# Mutations in a minibinder against 16S rRNA (guanine966-N2)-methyltransferase

The target was the 16S rRNA (guanine966-N2)-methyltransferase from Aquificota.

Target sequence: MIRITGGEAKGRSIKSPPGRKTRPILASIRKVLFDTLGERVLDANFLDVFGGVGTVGIEALSRGAKRAVFVEKDYRMARLIRENLELLGYFHKGVVIRGDAFKVPEFLKNMGPYDIIFLGPPYGLKGIGKLPALYLPLLSKGGILVVQHHHKTELALESGFISRVKRIGENQLTFYIPEGS

Starting minibinder: DALRLPLEIARALVSGRPVRLAGGELVDGPESRKRAIENDPEFRAAYEQAFDFLIDPDPRAFLRAYDA

The two are predicted to dock like this:
Amino acid sequence: MIRITGGEAKGRSIKSPPGRKTRPILASIRKVLFDTLGERVLDANFLDVFGGVGTVGIEALSRGAKRAVFVEKDYRMARLIRENLELLGYFHKGVVIRGDAFKVPEFLKNMGPYDIIFLGPPYGLKGIGKLPALYLPLLSKGGILVVQHHHKTELALESGFISRVKRIGENQLTFYIPEGS
Amino acid sequence: DALRLPLEIARALVSGRPVRLAGGELVDGPESRKRAIENDPEFRAAYEQAFDFLIDPDPRAFLRAYDA
């Protein structure tokens, strides 16, 4: 069971899959993420890439996001996101796209732009360093892209953006923020 | 026919277009969508089907909704 850490649904639980091959994002990391994002979440169009069971995007909805779009490649996880959206009363605010995060950015453009993009790839996935360039074009003006990654994973600098880093143990959140913000 | 409303909802979920109900009402935006889901069983069933197209899409149906 995974608990929502803030907002309207704080303390409520969402379902996780039986048998855990990958761990959901830790509650401590989610708190750092949303404390850092602050009021930017309010009325945001939020994109949760590598959605898993929807933990981050549903937390965003609880904290006042207008809409959450989830990308999840695994059919069972995508169905579970739907179930979790219904469970918390967010079915009308969520959309789940089953697809490969490296192939869907063009399709996702139709549903954008996004005020906040969260990329939570599994550690060890090849090509993590290429993800910011694929998703930054989908940001709304003044939008922020966040990557959760292992601190040893290198992420490219991206023209027009500054990056700020928050490290939590072996985990790192890298925030791509438009220059002049 | 039976796929009109689910496909229009799927298109709305992707492109933001409003959905026109049989009585001419527009479902446009999250608040009207919530009310329709809660109060109109036919709309709710179609919404569930539309939502599921994006998880397990029928490519021909999805393409028609997307391109229309």
């Amino acid at each position: 069971m995974i608990r929502i850490t803030g907002g309207e649904a704080k303390g409520r639980s969402i379902k996780s899959p039986p048998g855990r091959k990958t761990r959901p994002i830790l509650a401590s990391i989610r708190k750092v993420l949303f404390d850092t994002l602050g009021e930017r979440v309010l009325d945001a169009n939020f994109l949760d890439v590598f959605g898993g069971v929807g933990t981050v995007g549903i937390e965003a909805l609880s904290r006042g996001a207008k809409r959450a779009v989830f990308v999840e490649k695994d059919y069972r996880m995508a169905r579970l996101i739907r179930e979790n959206l219904e469970l918390l009363g967010y079915f009308h605010k969520g959309v789940v796209i089953r697809g490969d995060a490296f192939k869907v950015p063009e399709f996702l453009k139709n549903m954008g732009p996004y005020d906040i993009i969260f990329l939570g790839p599994p550690y060890g996935l090849k090509g993590i360093g290429k993800l910011p360039a694929l998703y930054l074009p989908l940001l709304s003006k003044g939008g922020i892209l966040v990557v959760q990654h292992h601190h040893k994973t290198e992420l490219a600098l991206e023209s027009g953006f500054i990056s700020r880093v928050k490290r939590i143990g072996e985990n790192q959140l890298t925030f791509y923020i438009p220059e002049g913000s | 026919d039976a796929l009109r409303l689910p496909l229009e909802i799927a298109r709305a979920l992707v492109s933001g277009r409003p959905v026109r109900l049989a009585g001419g009402e527009l479902v446009d935006g999250p608040e009207s969508r919530k009310r329709a889901i809660e109060n109109d069983p036919e709309f709710r069933a179609a919404y569930e089907q539309a939502f599921d197209f994006l998880i397990d899409p029928d490519p021909r149906a999805f393409l028609r909704a997307y391109d229309a």

All structures were computed, and each mutation's effect was inferred from the predicted interface rather than measured.

## p.Arg33Lys/p.Phe51Tyr

With p.Arg33Lys/p.Phe51Tyr, predicted affinity was sharply down from the starting design. Binder Arg33, in helix 2, had rested against target His92 and hydrogen-bonded to its backbone. Binder Phe51, in helix 3, had nestled among target Arg82, Leu85, Phe91, Gly94, Val95 and Val96. The variant could not be placed reliably. Lysine may have missed the hydrogen bond, or the tyrosine hydroxyl may have suited the largely nonpolar pocket poorly.

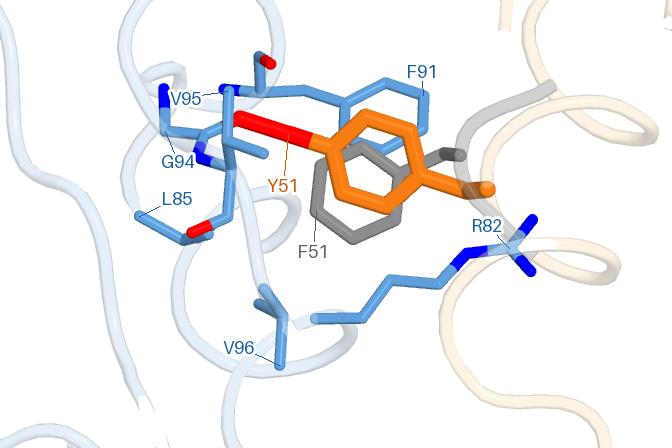
Binder p.Phe51Tyr, with the old side chain in gray, the new in orange, and target Arg82, Leu85, Phe91 and Val96 among the residues in blue. Here and below, any dashes link polar atoms that lie close in one sampled model; a bond that most other predictions lack is treated as absent in the text.

## p.Tyr47Ile/p.Phe51Glu

According to the structural model, p.Tyr47Ile/p.Phe51Glu greatly decreased binding, leaving no dependable complex. Binder Tyr47, in helix 3, had lain against target Phe91 and hydrogen-bonded to its backbone, a bond that an isoleucine side chain cannot make. Glutamate would also have brought a charge into the hydrophobic surroundings of binder Phe51. Either mutation could have been responsible.

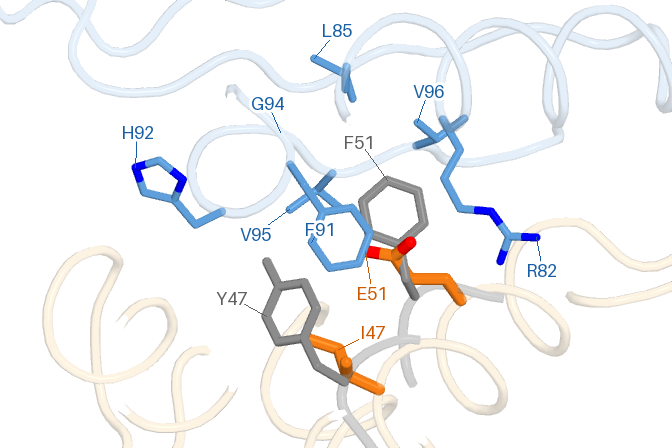
Binder p.Tyr47Ile/p.Phe51Glu with target Arg82, Leu85, Phe91, His92 and Val96.

## p.Ile55Thr

According to the prediction, the p.Ile55Thr variant bound the target better than the running best, still the starting design. At the end of binder helix 3, Ile55 had touched target Tyr75, Ala78, Arg79 and Val96, with a hydrogen bond from its backbone to target Arg98. Threonine instead lay against the target strand at Val96 and Arg98, made backbone-to-backbone hydrogen bonds with both, and added a side-chain bond to the Val96 backbone.

Elsewhere, binder Val14 gained contact with target Asn110, and binder Pro59 with target Phe107. Binder Phe51 drew away from target Gly94 and Val95, and binder Leu54 from target Ile97. Pairing with the strand's polar backbone plausibly outweighed the lost packing. The mutation was carried forward.

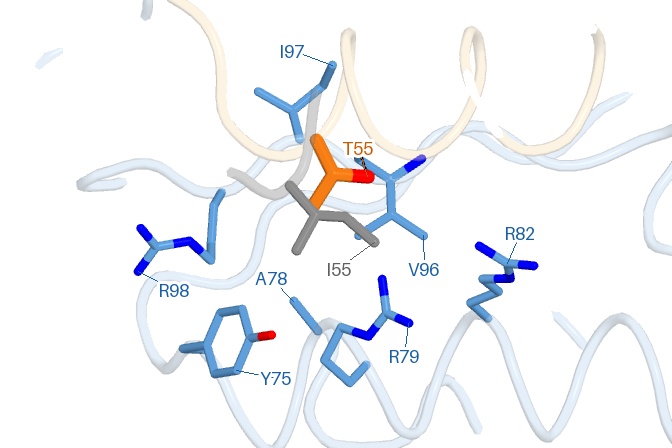
Binder p.Ile55Thr with target Tyr75, Ala78, Arg79, Val96 and Arg98.

## p.Arg44Asn/p.Pro59Leu

For p.Arg44Asn/p.Pro59Leu, computed affinity fell far below that of the new running best. In that design, binder Arg44 of helix 3 formed a salt bridge with target Glu86 and leaned on target Phe91, while the binder's loop residue Pro59 met target Phe107. The variant's position was uncertain, but the shorter, neutral asparagine could not have kept the salt bridge, and losing proline may have loosened the loop.

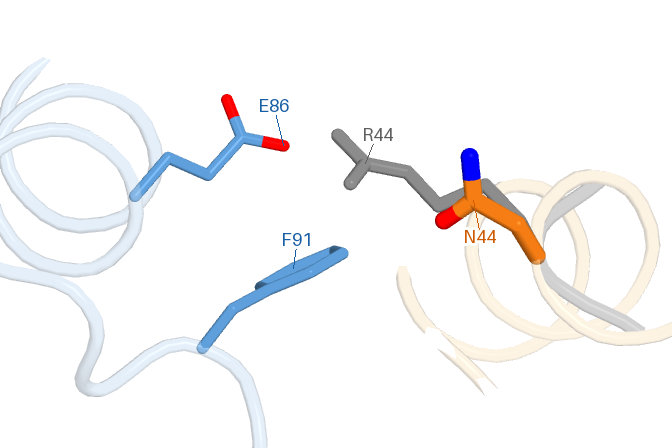
Binder p.Arg44Asn, overlaid on the earlier design's pose, with target Glu86 and Phe91.

## p.Arg33Asn/p.Pro59Val

In the structural model, p.Arg33Asn/p.Pro59Val severely weakened binding, and no trustworthy arrangement emerged. Asparagine was perhaps too short to reach the backbone of target His92 as binder Arg33 had. Valine, meanwhile, replaced the binder proline ring beside target Phe107, so the two effects could not be separated.

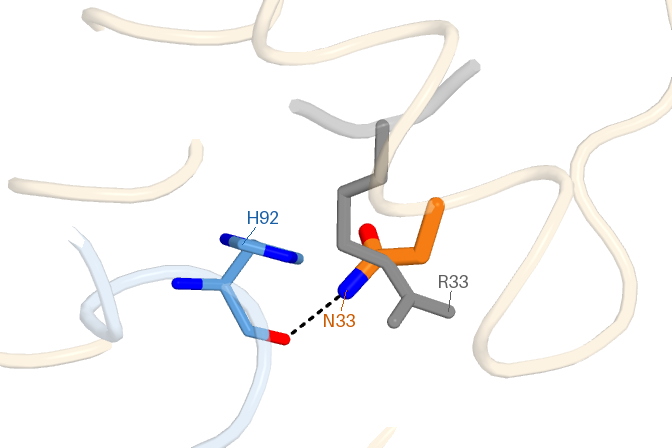
Binder p.Arg33Asn with target His92.

## p.Phe51Tyr

The p.Phe51Tyr variant was predicted to bind far worse than the running best. Tested alone, one added hydroxyl was enough to leave the binder without a convincing placement. The pocket formed by target Arg82, Leu85, Phe91 and Val96 probably offered that group too little room or no hydrogen-bonding partner to repay the loss of water.

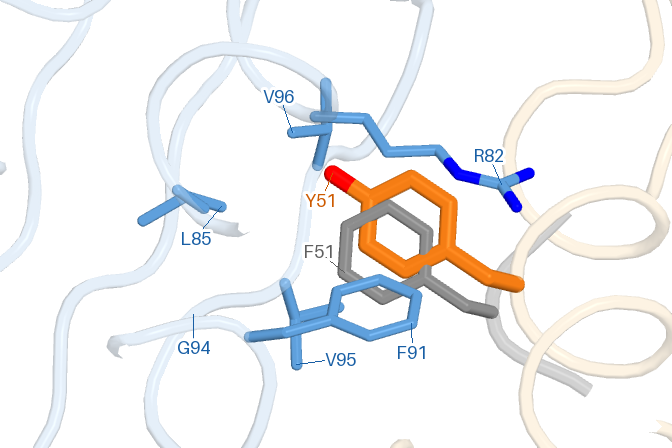
Binder p.Phe51Tyr with target Arg82, Leu85, Phe91, Gly94, Val95 and Val96.

## p.Leu13Arg/p.Lys34Glu

Predicted affinity dropped steeply with p.Leu13Arg/p.Lys34Glu. Binder Leu13, in helix 1, had hydrogen-bonded through its backbone to target Arg67, and binder Lys34, in helix 2, had lain against target His92. The new contacts could not be established. An arginine near target Arg67 might have been repelled, or the charge reversal might have disturbed the binder's fit around target His92.

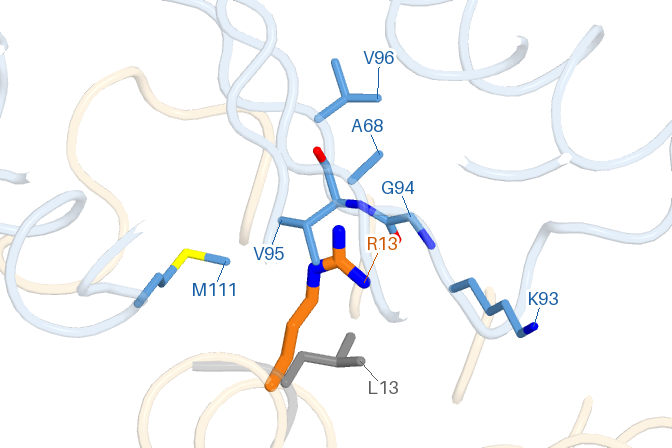
Binder p.Leu13Arg, overlaid on the earlier design's pose, with target Ala68, Lys93, Val95 and Met111.

## p.Ile37Asn/p.Asp52Asn

According to the structural model, p.Ile37Asn/p.Asp52Asn strongly reduced binding and left the complex ill-defined. Binder Ile37 had presented a nonpolar surface from helix 2 to target His92, and binder Asp52, in helix 3, had formed a salt bridge with target Arg82. Asparagine made the first position polar and the second neutral, and either loss may have mattered.

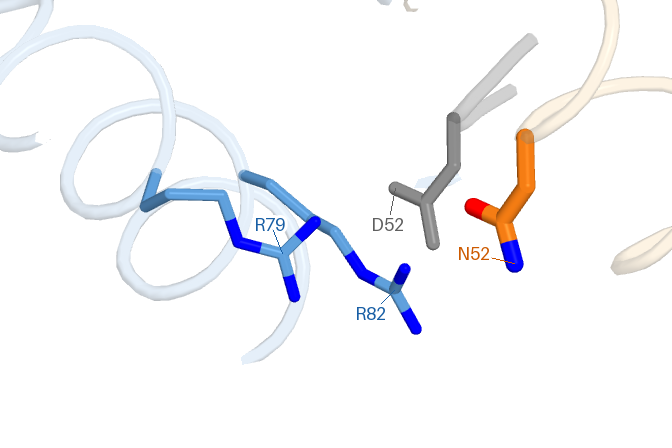
Binder p.Asp52Asn, overlaid on the earlier design's pose, with target Arg79 and Arg82.

## p.Glu48Ala/p.Asp56Gln

According to the prediction, the p.Glu48Ala/p.Asp56Gln variant bound much more weakly than the running best. Binder Glu48, in helix 3, had touched target Arg82 and Phe91 and formed a salt bridge with the arginine, despite lying near the like charge of target Glu86. Alanine kept only the contact with target Phe91. Binder loop position 56 merely grazed target Arg98 before and after.

Binder Phe51 regained target Val95, but binder Arg44 lost target Phe91, and binder Thr55 lost its side-chain bond to target Val96. The salt bridge seemed worth more than relief from repulsion, although the loop mutation may have contributed.

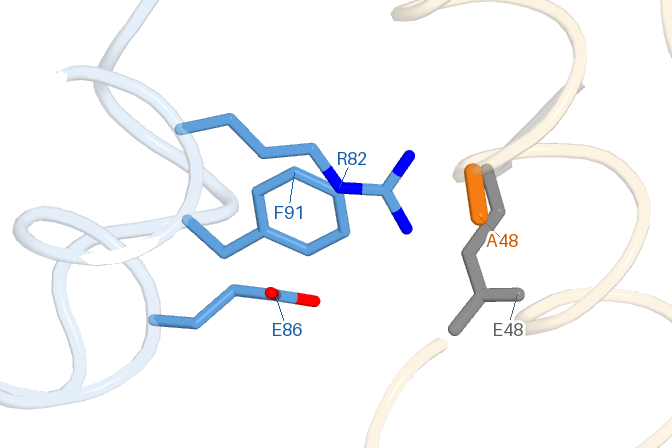
Binder p.Glu48Ala with target Arg82, Glu86 and Phe91.

## p.Arg44Val

With p.Arg44Val, modelled affinity was far lower, and the binder had no well-defined position. This single mutation isolated binder Arg44. Valine lacked both the charge to pair with target Glu86 and the long side chain that had reached target Phe91, which probably explained the loss.

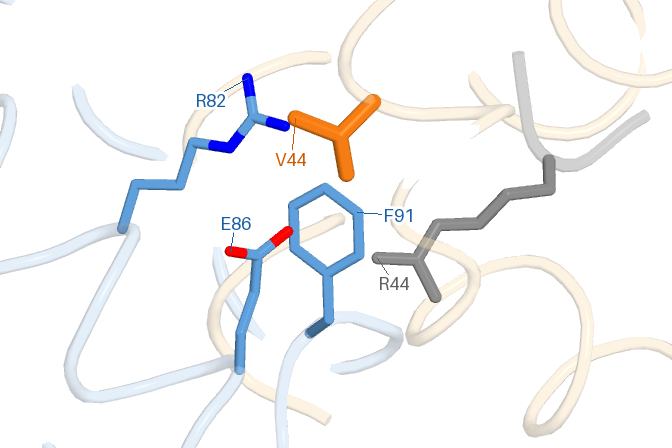
Binder p.Arg44Val, overlaid on the earlier design's pose, with target Arg82, Glu86 and Phe91.

## p.Arg44Ile

The structural model indicated that p.Arg44Ile greatly decreased binding, again without a reliable complex. A larger hydrophobic residue was thus no substitute for arginine, consistent with a need for the salt bridge to target Glu86. Isoleucine and valine also branch close to the backbone, which may have suited the binder helix poorly.

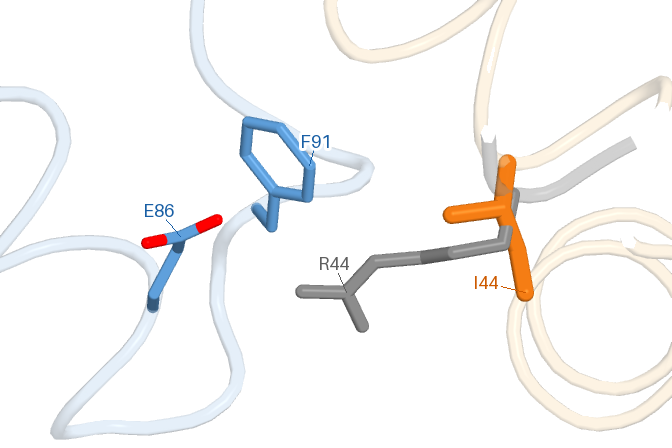
Binder p.Arg44Ile, overlaid on the earlier design's pose, with target Glu86 and Phe91.

## p.Leu54Gln

The p.Leu54Gln variant was predicted to bind far less well than the running best, and its placement was unresolved. Binder Leu54, in helix 3, had only brushed target Val95, Val96 and Ile97, so its contacts hardly explained so large a loss. A polar amide may have been unfavorable beside this hydrophobic strand, or the leucine may have supported the binder's own fold.

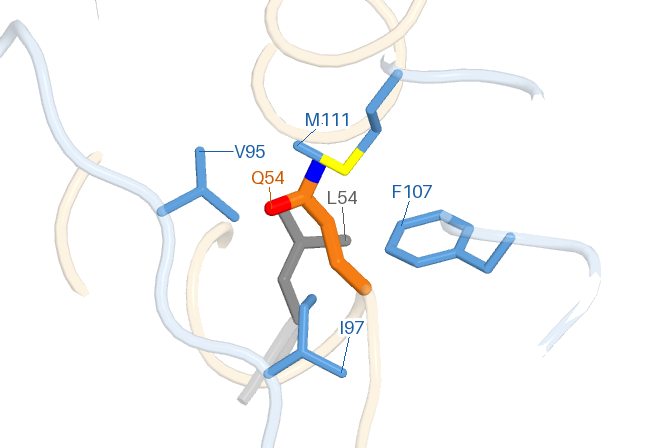
Binder p.Leu54Gln, overlaid on the earlier design's pose, with target Val95, Ile97, Phe107 and Met111.

## p.Tyr47Phe/p.Asp52Glu

Expected affinity was sharply down for p.Tyr47Phe/p.Asp52Glu, and the binding geometry was uncertain. Both mutations were conservative, yet phenylalanine lacked the hydroxyl that had bonded to the backbone of target Phe91. Glutamate kept the charge facing target Arg82, but its extra length may have misaligned the salt bridge. Neither effect was isolated.

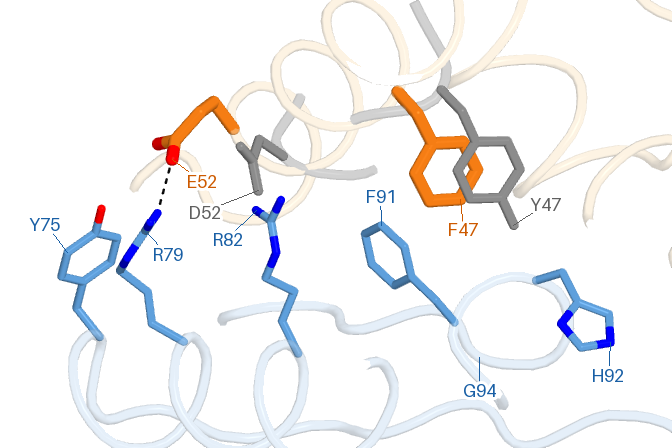
Binder p.Tyr47Phe/p.Asp52Glu with target Arg79, Arg82, Phe91 and His92.

## p.Lys34Ile

According to the structural model, p.Lys34Ile severely reduced binding and gave no credible arrangement of the pair. Binder Lys34 had contacted only target His92, which did not readily account for the size of the effect. Its long, flexible, positively charged side chain may have suited this site in a way that isoleucine, and perhaps the earlier glutamate, did not.

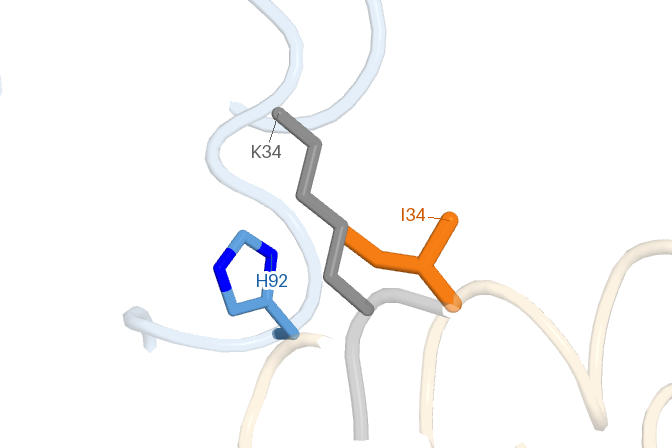
Binder p.Lys34Ile with target His92.

## p.Asp52Ser/p.Leu54Val

In the prediction, the p.Asp52Ser/p.Leu54Val variant bound far worse than the running best and could not be positioned with confidence. Serine removed a charge that had paired with target Arg82, while valine shortened a binder side chain that had scarcely reached the target strand. Either or both could have weakened the interface.

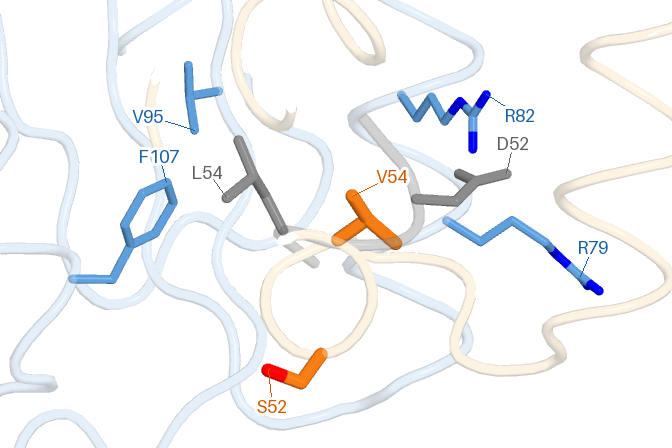
Binder p.Asp52Ser/p.Leu54Val with target Arg79, Arg82, Val95 and Phe107.

## p.Leu54Pro/p.Pro59Thr

For p.Leu54Pro/p.Pro59Thr, computed affinity fell steeply, and no dependable contacts could be assigned. Proline, having no backbone amide hydrogen, could have distorted binder helix 3 just where Thr55 paired with the target strand. Threonine at binder position 59 also removed the ring that had met target Phe107.

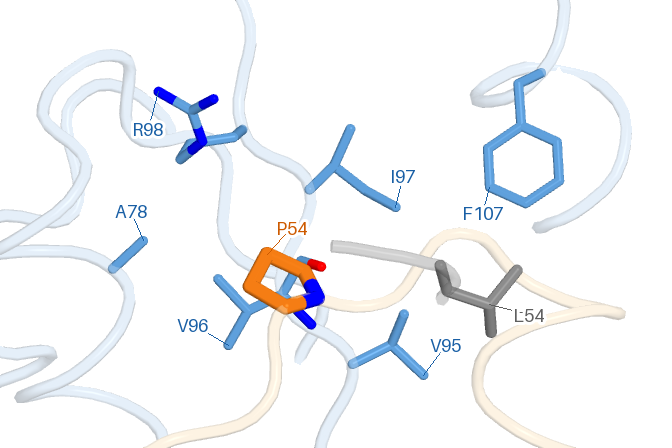
Binder p.Leu54Pro, overlaid on the earlier design's pose, with target Val95, Val96, Ile97, Arg98 and Phe107.

## p.Val14Leu/p.Asp56Asn

According to the structural model, p.Val14Leu/p.Asp56Asn decreased binding, though less drastically than the preceding mutations. Binder Val14, in helix 1, had touched target Asn110 and Met111, whereas leucine retained only the methionine. Binder position 56 stayed at the fringe of target Arg98. A poorer fit of leucine was one possible cause, and loss of negative charge near that arginine was another.

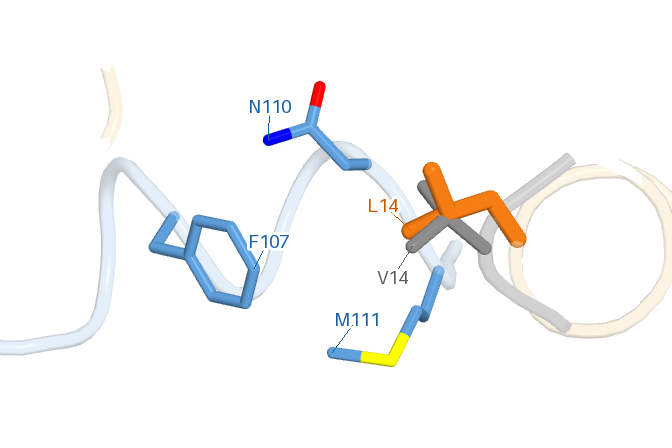
Binder p.Val14Leu with target Phe107, Asn110 and Met111.

## p.Gln49Arg/p.Leu54Phe

According to the prediction, the p.Gln49Arg/p.Leu54Phe variant bound the target better than the running best. Binder position 49, in helix 3, made no persistent target contact with either side chain. Where leucine had only skimmed the strand, binder Phe54 settled against target Ile97, Phe107 and Met111 and formed a backbone-to-backbone hydrogen bond with target Arg98.

Binder Phe51, Phe53 and Thr55 gained contacts with target Gly94, Phe107 and Ala78, respectively. Binder Thr55 lost its side-chain bond to target Val96, and binder Pro59 left target Phe107. The aromatic ring probably filled a hydrophobic patch that smaller residues could not, although a contribution from binder Arg49 was not excluded. Both mutations were retained.

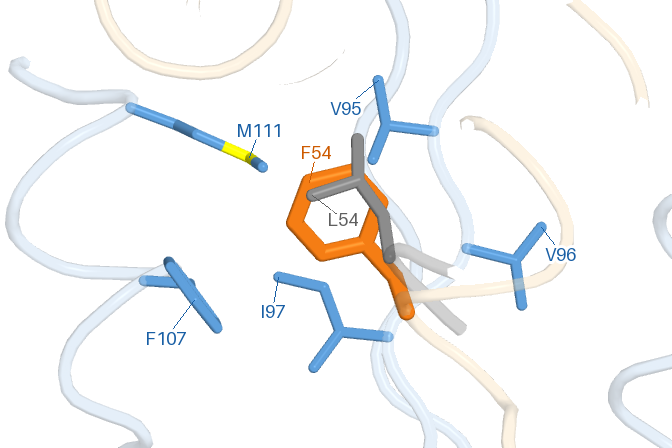
Binder p.Leu54Phe with target Val95, Val96, Ile97, Phe107 and Met111.

## p.Gln49Arg/p.Leu54Phe/p.Ile55Thr

The best design overall carried p.Gln49Arg/p.Leu54Phe/p.Ile55Thr. It had a confidently modelled interface and was predicted to bind far better than the starting design.

Final sequence: DALRLPLEIARALVSGRPVRLAGGELVDGPESRKRAIENDPEFRAAYERAFDFFTDPDPRAFLRAYDA

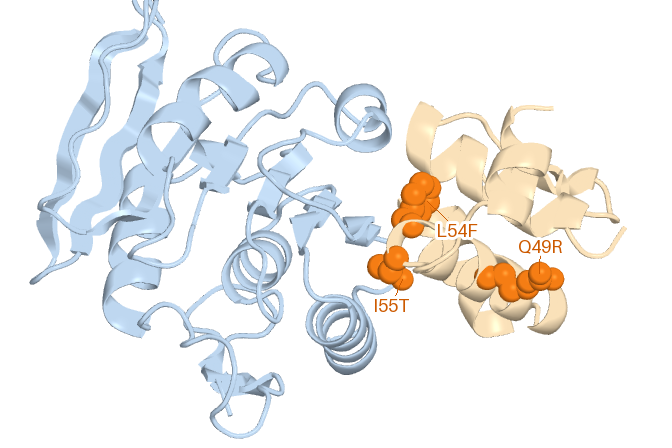
The final complex, with the target in pale blue, the binder in pale orange and the side chains of p.Gln49Arg/p.Leu54Phe/p.Ile55Thr as orange spheres.

The predictions favored an interface centered on binder helix 3. They preferred phenylalanine at binder position 51, in the pocket lined by target Leu85, Phe91 and Val96, and apparently another at 54, against target Ile97, Phe107 and Met111. At binder position 55, the smaller, polar threonine was preferred to isoleucine beside the target strand, even though its side-chain hydrogen bond did not persist.

Around this core, the favored design kept complementary charges, with binder Arg44 facing target Glu86, and binder Glu48 and Asp52 facing target Arg82. Binder Tyr47 and Arg33 supplied hydrogen bonds to the target backbone at Phe91 and His92. Binder Lys34 and Ile37 flanked that histidine, and the compact binder Val14 met target Phe107, Asn110 and Met111. Among these surrounding positions, only 34 and 44 were tested alone, so the other preferences were less certain.

The predictions argued most clearly against adding a hydroxyl to binder Phe51 and against replacing binder Arg44 or Lys34 with a β-branched hydrophobic residue. They also disfavored a polar amide at binder position 54 and, on the weaker evidence of paired mutations, any neutralizing or resizing of the acidic side chains that faced target Arg82.